# Residue replacements in a minibinder against a bacterial AAA domain-containing protein

The target was a bacterial AAA domain-containing protein.

Target sequence: METVNRILQEKITARIAPNKAVLIFGARRVGKTVMMRKIVDNYSGRTMMLNGEDYDTLALLENRSIANYRHLLDGIDLLAIDEAQNMPQIGSILKLIVDEIPGISVLASGSSSFDLLNKTGEPLVGRSTQFLLTLKSASNLNGNLNCSKELEHYAS

Starting binder sequence: QIQYHIMPASSARKFLRMYREGSSVKDIVKFLEEQGMSKKEAKAALLFVAKNIEVIESFRDFIENHDNVEVAFPVSPQ

Predicted starting complex, target first:
Amino acid sequence: METVNRILQEKITARIAPNKAVLIFGARRVGKTVMMRKIVDNYSGRTMMLNGEDYDTLALLENRSIANYRHLLDGIDLLAIDEAQNMPQIGSILKLIVDEIPGISVLASGSSSFDLLNKTGEPLVGRSTQFLLTLKSASNLNGNLNCSKELEHYAS
Amino acid sequence: QIQYHIMPASSARKFLRMYREGSSVKDIVKFLEEQGMSKKEAKAALLFVAKNIEVIESFRDFIENHDNVEVAFPVSPQ
């Protein structure tokens, strides 16, 4: 059985362009890594795929310099970074690469650490300190908590 | 099967700003419909942002400060 949505893969691939980034957000359980691998494997140019959970990725990217990235990405047409939220200063890294490495296309994914807490089998209600910090972070933007409650009603 | 809506940086900034500033669900859904989402897709995207704001915020500076970015949001229930 084919497990990959070809229409979605083609849609994302069509948005990949030189000196442009495509950011894909989603939970880890939704086949995002498989989809990214398929896009990379079918890409017509030279590719590099990194995983933000891998310490080798940190070693490659932590020196935030144009010279480092030009050396690292020499001959690479598509840089793909899975779980990019795990990289310290990922926003600054992506900005330098997209701005300064001619011809590079970037595909990056992010997954919520919130889903990782749910995977441990601990209910959000049962982890009141962690749950409160999550709600406080969302509510620091004034009114976001109310939006979440209304939306959860809608989605149920 | 998860469906995605891909939007340019300018649209993503406004969507996320409306969420952060506490715009109503109705106003945010209306904006997302103007970006080409169905009402059902807009509600799904907004729910996703509400549940996953922390990971989205880790890319905030990049999205805010670089125009050559597109963002894919899931727009179907998981």
């Amino acid at each position: 059985m084919e497990t990959v949505n070809r229409i979605l893969q083609e849609k994302i691939t069509a948005r990949i362009a030189p000196n442009k980034a495509v950011l894909i957000f989603g939970a880890r359980r939704v086949g995002k890594t498989v989809m990214m691998r398929k896009i990379v494997d079918n890409y017509s140019g030279r590719t590099m795929m990194l995983n933000g959970e891998d310490y080798d990725t940190l070693a490659l990217l932590e020196n935030r310099s144009i010279a480092n990235y030009r050396h690292l990405l020499d001959g690479i047409d598509l840089l793909a970074i899975d779980e990019a939220q795990n990289m310290p200063q990922i926003g600054s890294i992506l900005k330098l690469i997209v701005d300064e490495i001619p011809g590079i296309s970037v595909l990056a994914s992010g997954s919520s650490s919130f889903d990782l807490l749910n995977k441990t089998g601990e209910p959000l209600v049962g982890r009141s300190t962690q749950f409160l910090l999550t709600l406080k972070s969302a509510s620091n933007l004034n009114g976001n908590l109310n939006c979440s409650k209304e939306l959860e009603h809608y989605a149920s | 099967q998860i469906q995605y809506h891909i939007m340019p940086a300018s649209s993503a900034r406004k969507f996320l700003r409306m969420y952060r500033e506490g715009s109503s669900v109705k106003d945010i859904v209306k904006f997302l419909e103007e970006q080409g989402m169905s009402k059902k897709e807009a509600k799904a995207a907004l729910l996703f942002v509400a549940k996953n704001i922390e990971v989205i915020e880790s890319f905030r500076d990049f999205i805010e400060n670089h125009d050559n970015v597109e963002v894919a949001f899931p727009v179907s229930p998981q």

All structures and effects on binding described here were predicted by computation, and none was measured.

## N to H at position 52

Binder N52, in the third helix, only grazed target S112 and D115. With histidine there, the variant ranked better and became the parent sequence. H52 rested against target A27, suggesting that the ring offered a packing surface that the small amide lacked.

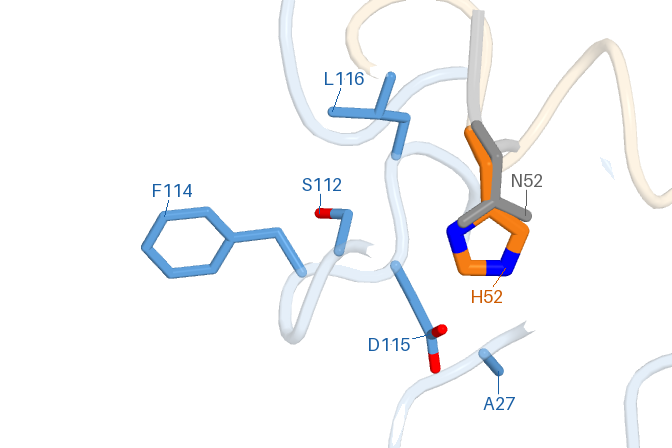
N to H at position 52, with the old binder laid onto the new pose, the old side chain gray, the new one orange, and target residues including A27, S112 and D115 blue. In every panel, a dashed line is a polar contact in that particular model; only those that persist from model to model count as bonds in the text.

## F to S at position 48

In the same helix, binder F48 lay against target F25 and G26. The modelled interface deteriorated sharply with serine, and the replacement was dropped. No reliable binding arrangement emerged, probably because a small polar side chain could not cover the nonpolar patch beneath the ring.

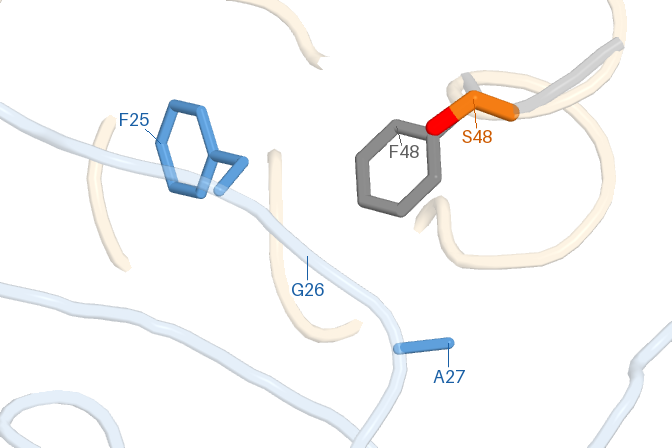
F to S at position 48, laid onto the parent's pose, with target F25, G26 and A27.

## S to K at position 58

Binder S58, also in the third helix, touched target Q85. Lysine was expected to help greatly and joined H52 in the parent sequence. K58 kept that contact and added a hydrogen bond to the Q85 backbone, while binder V55 gained contact with target F25. The longer side chain likely reached a backbone acceptor unavailable to serine, helping to seat the helix.

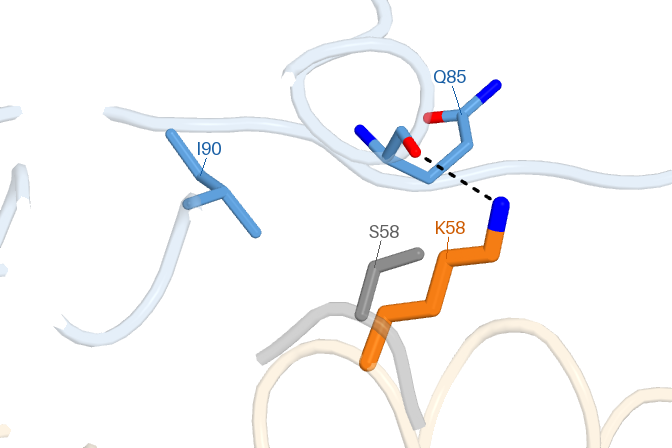
S to K at position 58, beside target Q85 and I90.

## F to H at position 62

Farther along the helix, binder F62 sat among target A21, L23, G91, L94 and K95. The histidine variant ranked far worse and was set aside. It could not be placed on the target with confidence. A polar ring was presumably a poor match for this largely hydrophobic pocket.

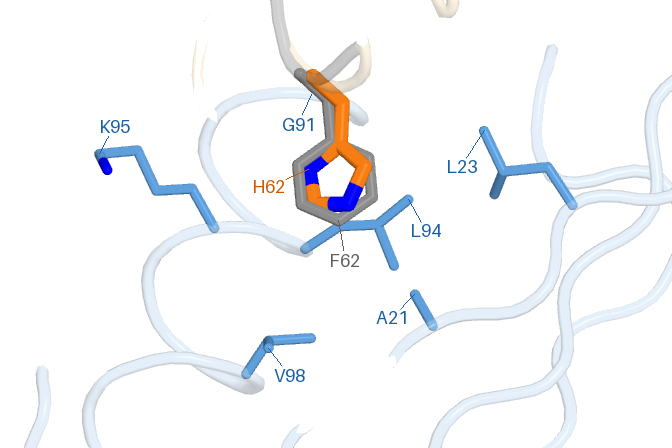
F to H at position 62, laid onto the parent's pose, with target A21, L23, G91, L94 and K95.

## E to I at position 70

Binder E70, in the second strand, formed salt bridges with target R15 and K20 and backbone hydrogen bonds with target A21 and L23. Isoleucine was expected to hurt, so E70 stayed. I70 preserved the backbone pairing and touched target R15 and V22, but the salt bridges vanished. Binder N68 also lost its hydrogen bond to target N19, and binder V71 its contact with target L23. Nonpolar packing apparently could not make up for the lost charge pairing.

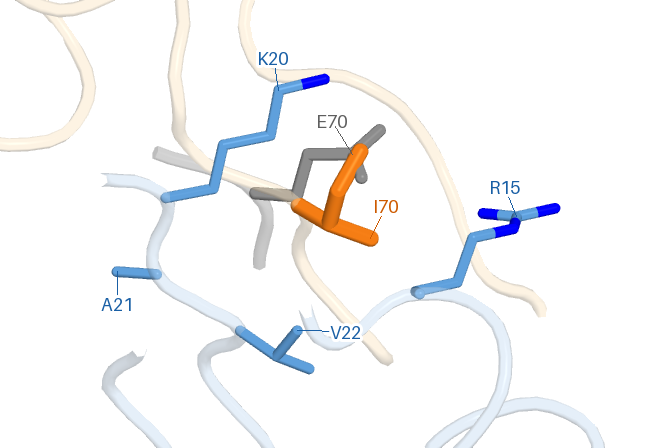
E to I at position 70, with target R15, K20, A21 and V22.

## Q to D at position 1

The binder's terminal Q1 made only glancing contact with target V4 and N5. Aspartate ranked about the same and was not adopted. D1 merely brushed target N5, while the binder shifted and its V25 met target L135. This loop position probably contributed too little for its chemistry to matter.

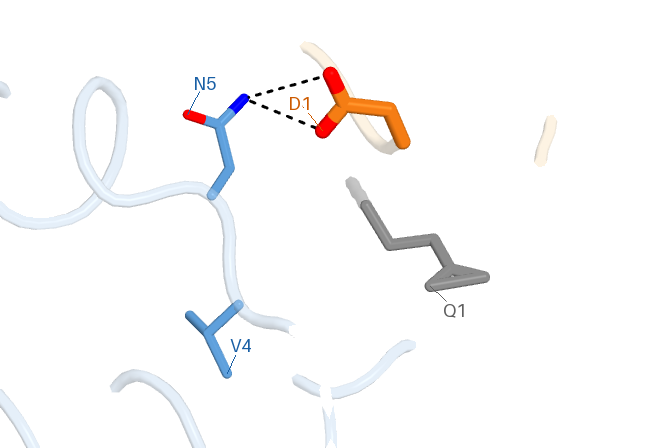
Q to D at position 1, near target V4 and N5.

## Y to N at position 19

Binder Y19, in the first helix, leaned on target N144. The modelled interface deteriorated with asparagine, and tyrosine was retained. The new residue found no consistent partner, and the binder moved. The shorter side chain likely could not span the gap to the target.

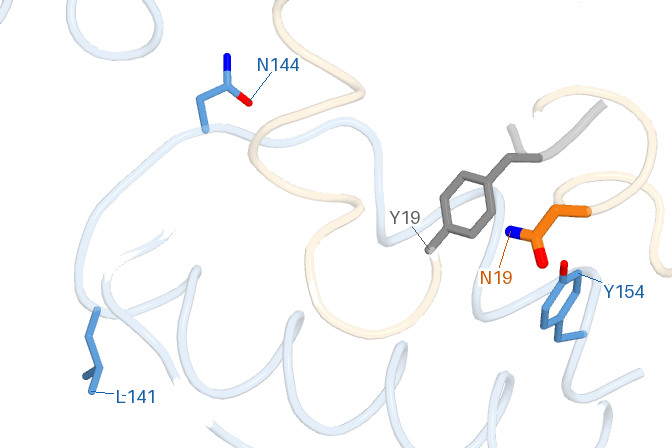
Y to N at position 19, with target L141, N144 and Y154.

## E to F at position 70

Binder E70 paired its charge with target R15 and K20. With phenylalanine the variant ranked far worse, leaving the parent sequence unchanged. F70 kept only the backbone bonds to target A21 and L23, the binder shifted, and its V71 left target L23. Like isoleucine, the ring gave up the salt bridges, but it made no packing in return, which may explain the larger penalty.

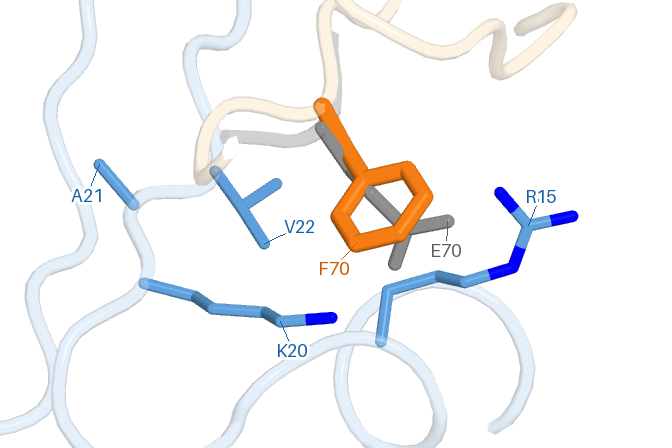
E to F at position 70, with target R15, K20, A21 and V22.

## V to E at position 55

Binder V55, in the third helix, nestled among target F25, Q85, G110, S111 and S112. Glutamate was expected to hurt badly and was discarded. In a shifted arrangement, E55 touched only S111. Binder H52 lost a hydrogen bond to target S112, although binder E70 gained packing against target R15. This snug site probably had neither room for a longer side chain nor a partner for its charge.

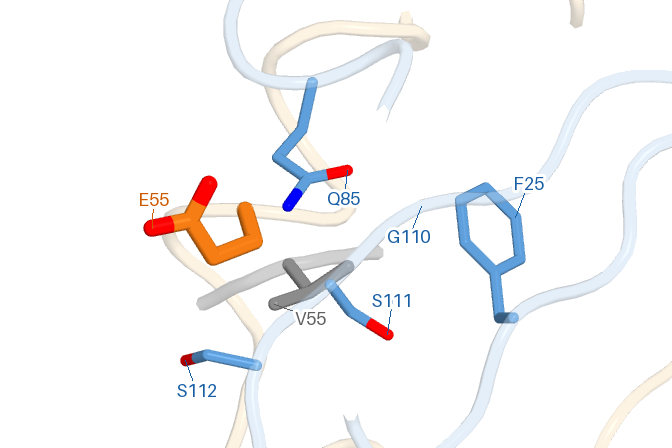
V to E at position 55, among target F25, Q85, G110, S111 and S112.

## F to I at position 62

Binder F62 occupied the pocket lined by target A21, L23, G91, L94 and K95. The modelled interface improved with isoleucine, which entered the parent sequence alongside H52 and K58.

I62 touched only target G91, L94 and K95, but the binder resettled. Its K58 made a backbone hydrogen bond with target G91, its D61 met that same glycine, and its I2 backbone bonded to target N5. Binder Y4, I63 and H66 lost contact with target I24, F25 and K95, respectively. A smaller but still hydrophobic side chain may have let the helix sit closer to G91, outweighing those losses.

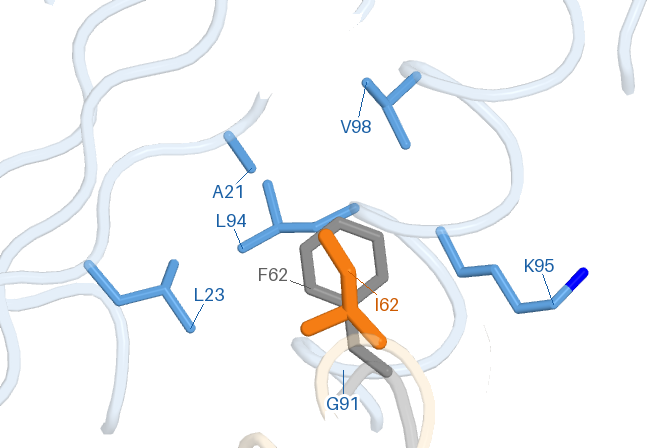
F to I at position 62, with target A21, L23, G91, L94 and K95.

## I to D at position 62

Binder I62 now lay against target G91, L94 and K95. Aspartate ranked far worse and was not kept. No dependable complex was predicted. The cost of burying a carboxylate likely exceeded any attraction to target K95.

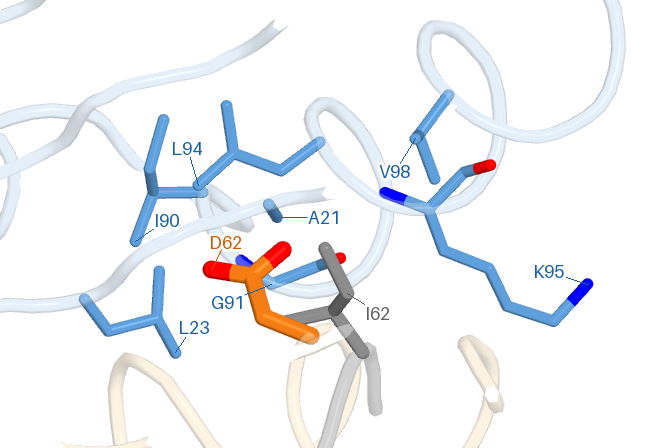
I to D at position 62, laid onto the parent's pose, with target G91, L94 and K95.

## F to L at position 59

Binder F59 reached from the third helix to target L23, F25, A84, Q85, I90, L94 and G110. The modelled interface deteriorated greatly with leucine, so F59 remained. L59 retained only F25 and I90. Binder Y4, I63 and V71 gained packing, but binder I2, K58 and H66 lost hydrogen bonds to target N5, Q85 and N19, respectively. Hydrophobicity alone seemed insufficient, as leucine could not fill the space taken by the flat ring.

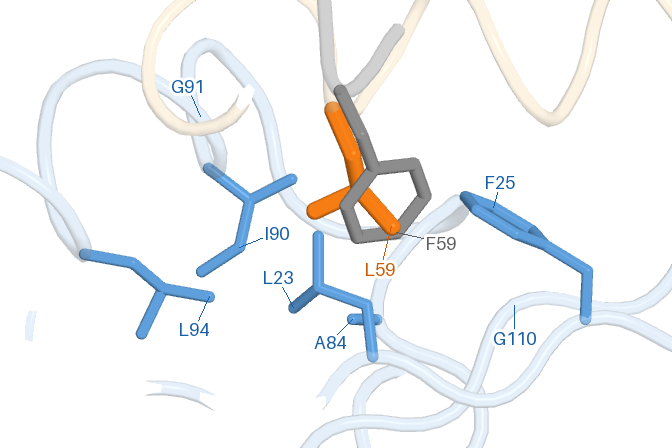
F to L at position 59, among target L23, F25, A84, I90, L94 and G110.

## I to R at position 62

The branched side chain of binder I62 contacted target G91, L94 and K95. Arginine was expected to hurt severely, and the parent sequence stood. The variant had no trustworthy placement on the target. A long, positively charged side chain was probably ill suited to a hydrophobic pocket bordered by lysine.

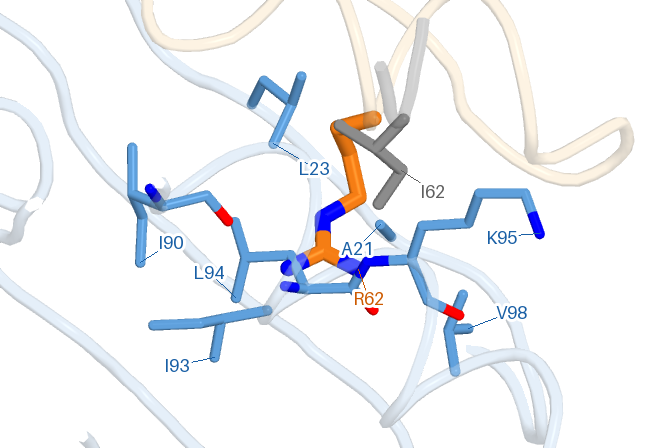
I to R at position 62, laid onto the parent's pose, with target L23, L94, K95 and V98.

## F to K at position 73

Binder F73, in the second strand, only skimmed target F25. The lysine variant ranked far worse and was dropped. No confident complex emerged, which so light a contact did not explain. The ring may have supported the binder's own fold or held the strand in position.

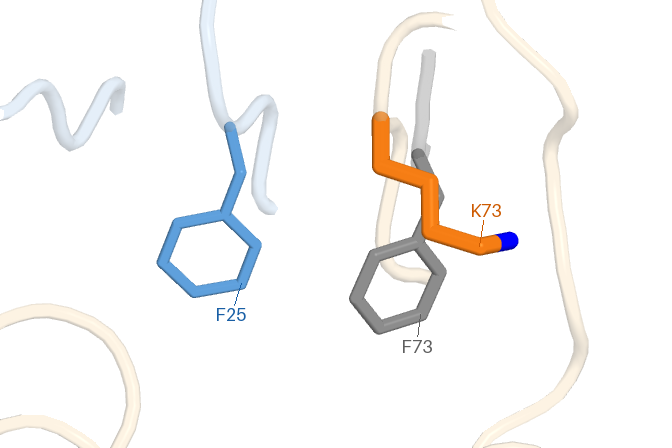
F to K at position 73, laid onto the parent's pose, beside target F25.

## I to V at position 62

Binder I62 rested on target G91, L94 and K95. With valine the modelled interface deteriorated, and isoleucine stayed. V62 touched the same residues. Binder Y4 regained target I24 and binder K43 formed a salt bridge with target E150, while binder I2 lost its bond to target N5. Being one carbon smaller, valine probably filled the pocket less completely.

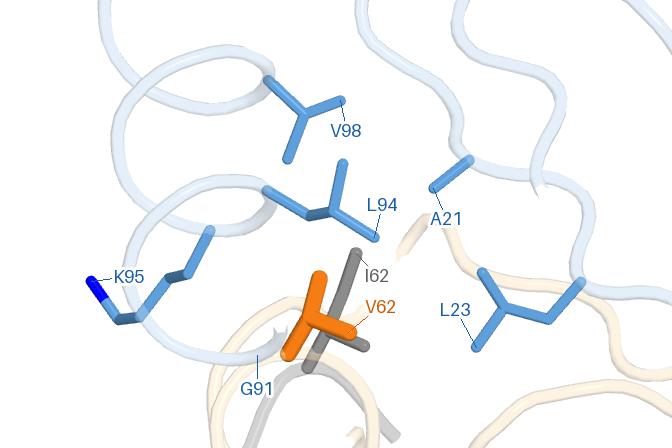
I to V at position 62, with target G91, L94 and K95.

## K to R at position 51

Binder K51, in the third helix, lay along target F131. Arginine ranked worse and was not carried forward. R51 met target F114 instead, as did binder H52, and binder Y4 touched target I24. Because the charge was preserved, the penalty more likely came from the altered shape and the lost F131 contact.

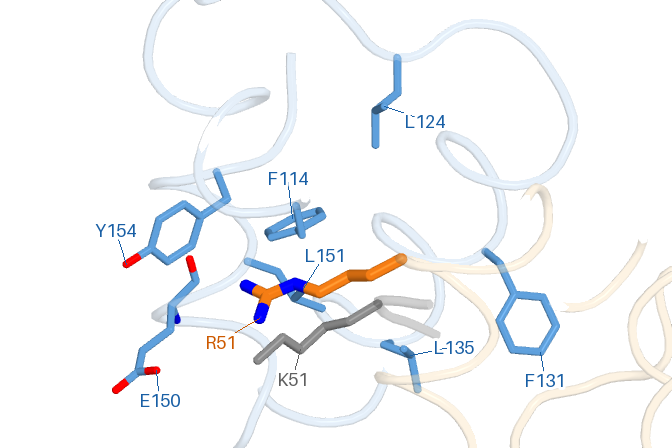
K to R at position 51, with target F114, L124, F131 and L135.

## K to Q at position 51

The partner of binder K51 was again target F131. Glutamine was expected to hurt, so lysine remained. Q51 made only faint contact with target F114. Both replacements at this position gave up F131, suggesting that lysine's slender hydrocarbon stem suited that ring.

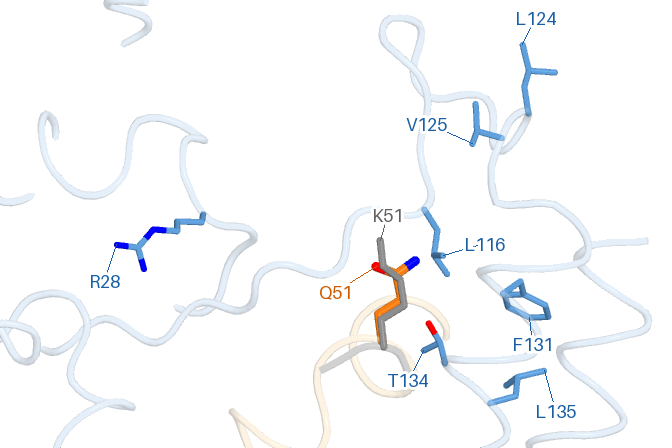
K to Q at position 51, with target L116, L124, F131 and L135.

## F to Y at position 48

Binder F48 covered target F25 and G26. The tyrosine variant ranked worse and was set aside. Y48 kept both contacts, but the binder shifted, bringing its Y4, K43 and I63 against target I24, L151 and F25, respectively. These contacts did not explain the decline, though the added hydroxyl may have been awkward to accommodate.

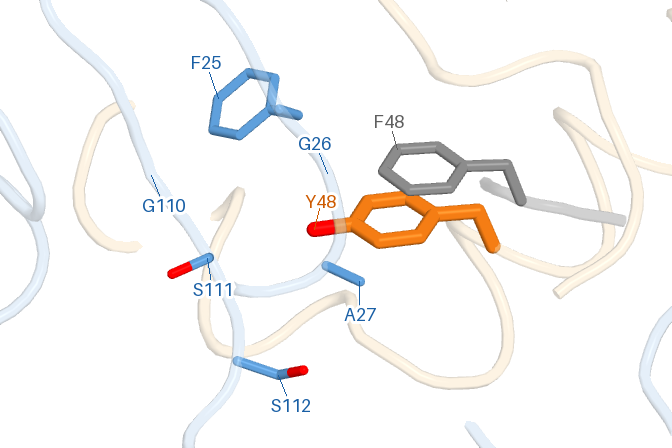
F to Y at position 48, with target F25, G26, A27 and G110 to S112.

## F to Y at position 59

Binder F59 filled the pocket formed by target L23, F25, A84, Q85, I90, L94 and G110. The modelled interface deteriorated sharply with tyrosine, and the parent sequence was kept. The binder moved, and Y59 touched target F25 and L133 and hydrogen-bonded to the target G26 backbone. Binder V55 lost target F25. The hydroxyl probably could not be satisfied inside the pocket, so its new bond came at the expense of the ring's burial.

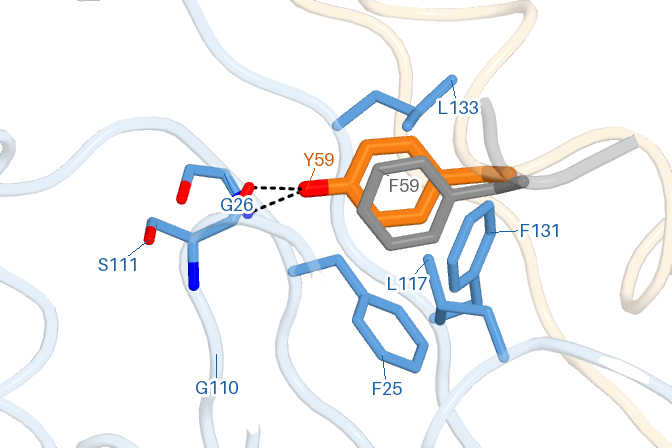
F to Y at position 59, with the old binder laid onto the new pose, near target F25, G26 and L133.

## The final sequence and what the predictions favored

The best design carried N to H at position 52, S to K at position 58 and F to I at position 62. It ranked far better than the start, with a confidently predicted interface.

Final binder sequence: QIQYHIMPASSARKFLRMYREGSSVKDIVKFLEEQGMSKKEAKAALLFVAKHIEVIEKFRDIIENHDNVEVAFPVSPQ

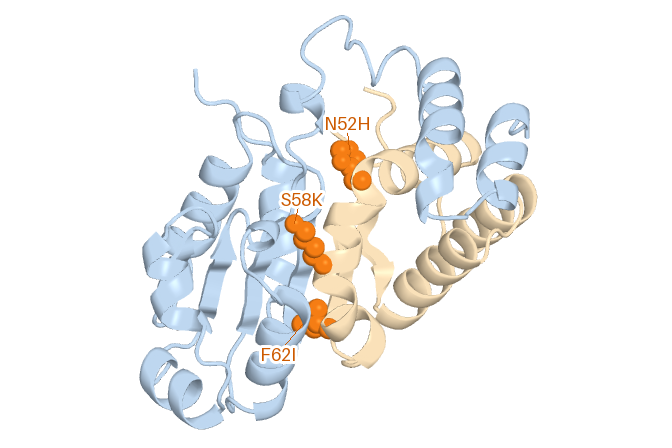
The whole final complex, with the target pale blue, the binder pale orange and the side chains that differ from the start as orange spheres.

The predictions favored a binder helix with a closely fitted hydrophobic face over target L23, F25, I90 and L94. That meant phenylalanine at binder positions 48 and 59, where even tyrosine ranked worse, and compact valine at 55. At 62, isoleucine outranked both larger phenylalanine and smaller valine. Around this face, the preferred binder residues were histidine at 52, lysine at 58 to reach the target Q85 backbone, and lysine at 51 beside target F131.

The binder's second strand paired with the target backbone at A21, L23 and F25, and did best with glutamate at position 70 facing target R15 and K20. Binder Y19 and F73 were also worth keeping despite their limited contacts. The replacements to avoid, by these predictions, were those that put polar or charged groups on the hydrophobic face, underfilled its pockets, or traded the strand's salt bridges for nonpolar bulk.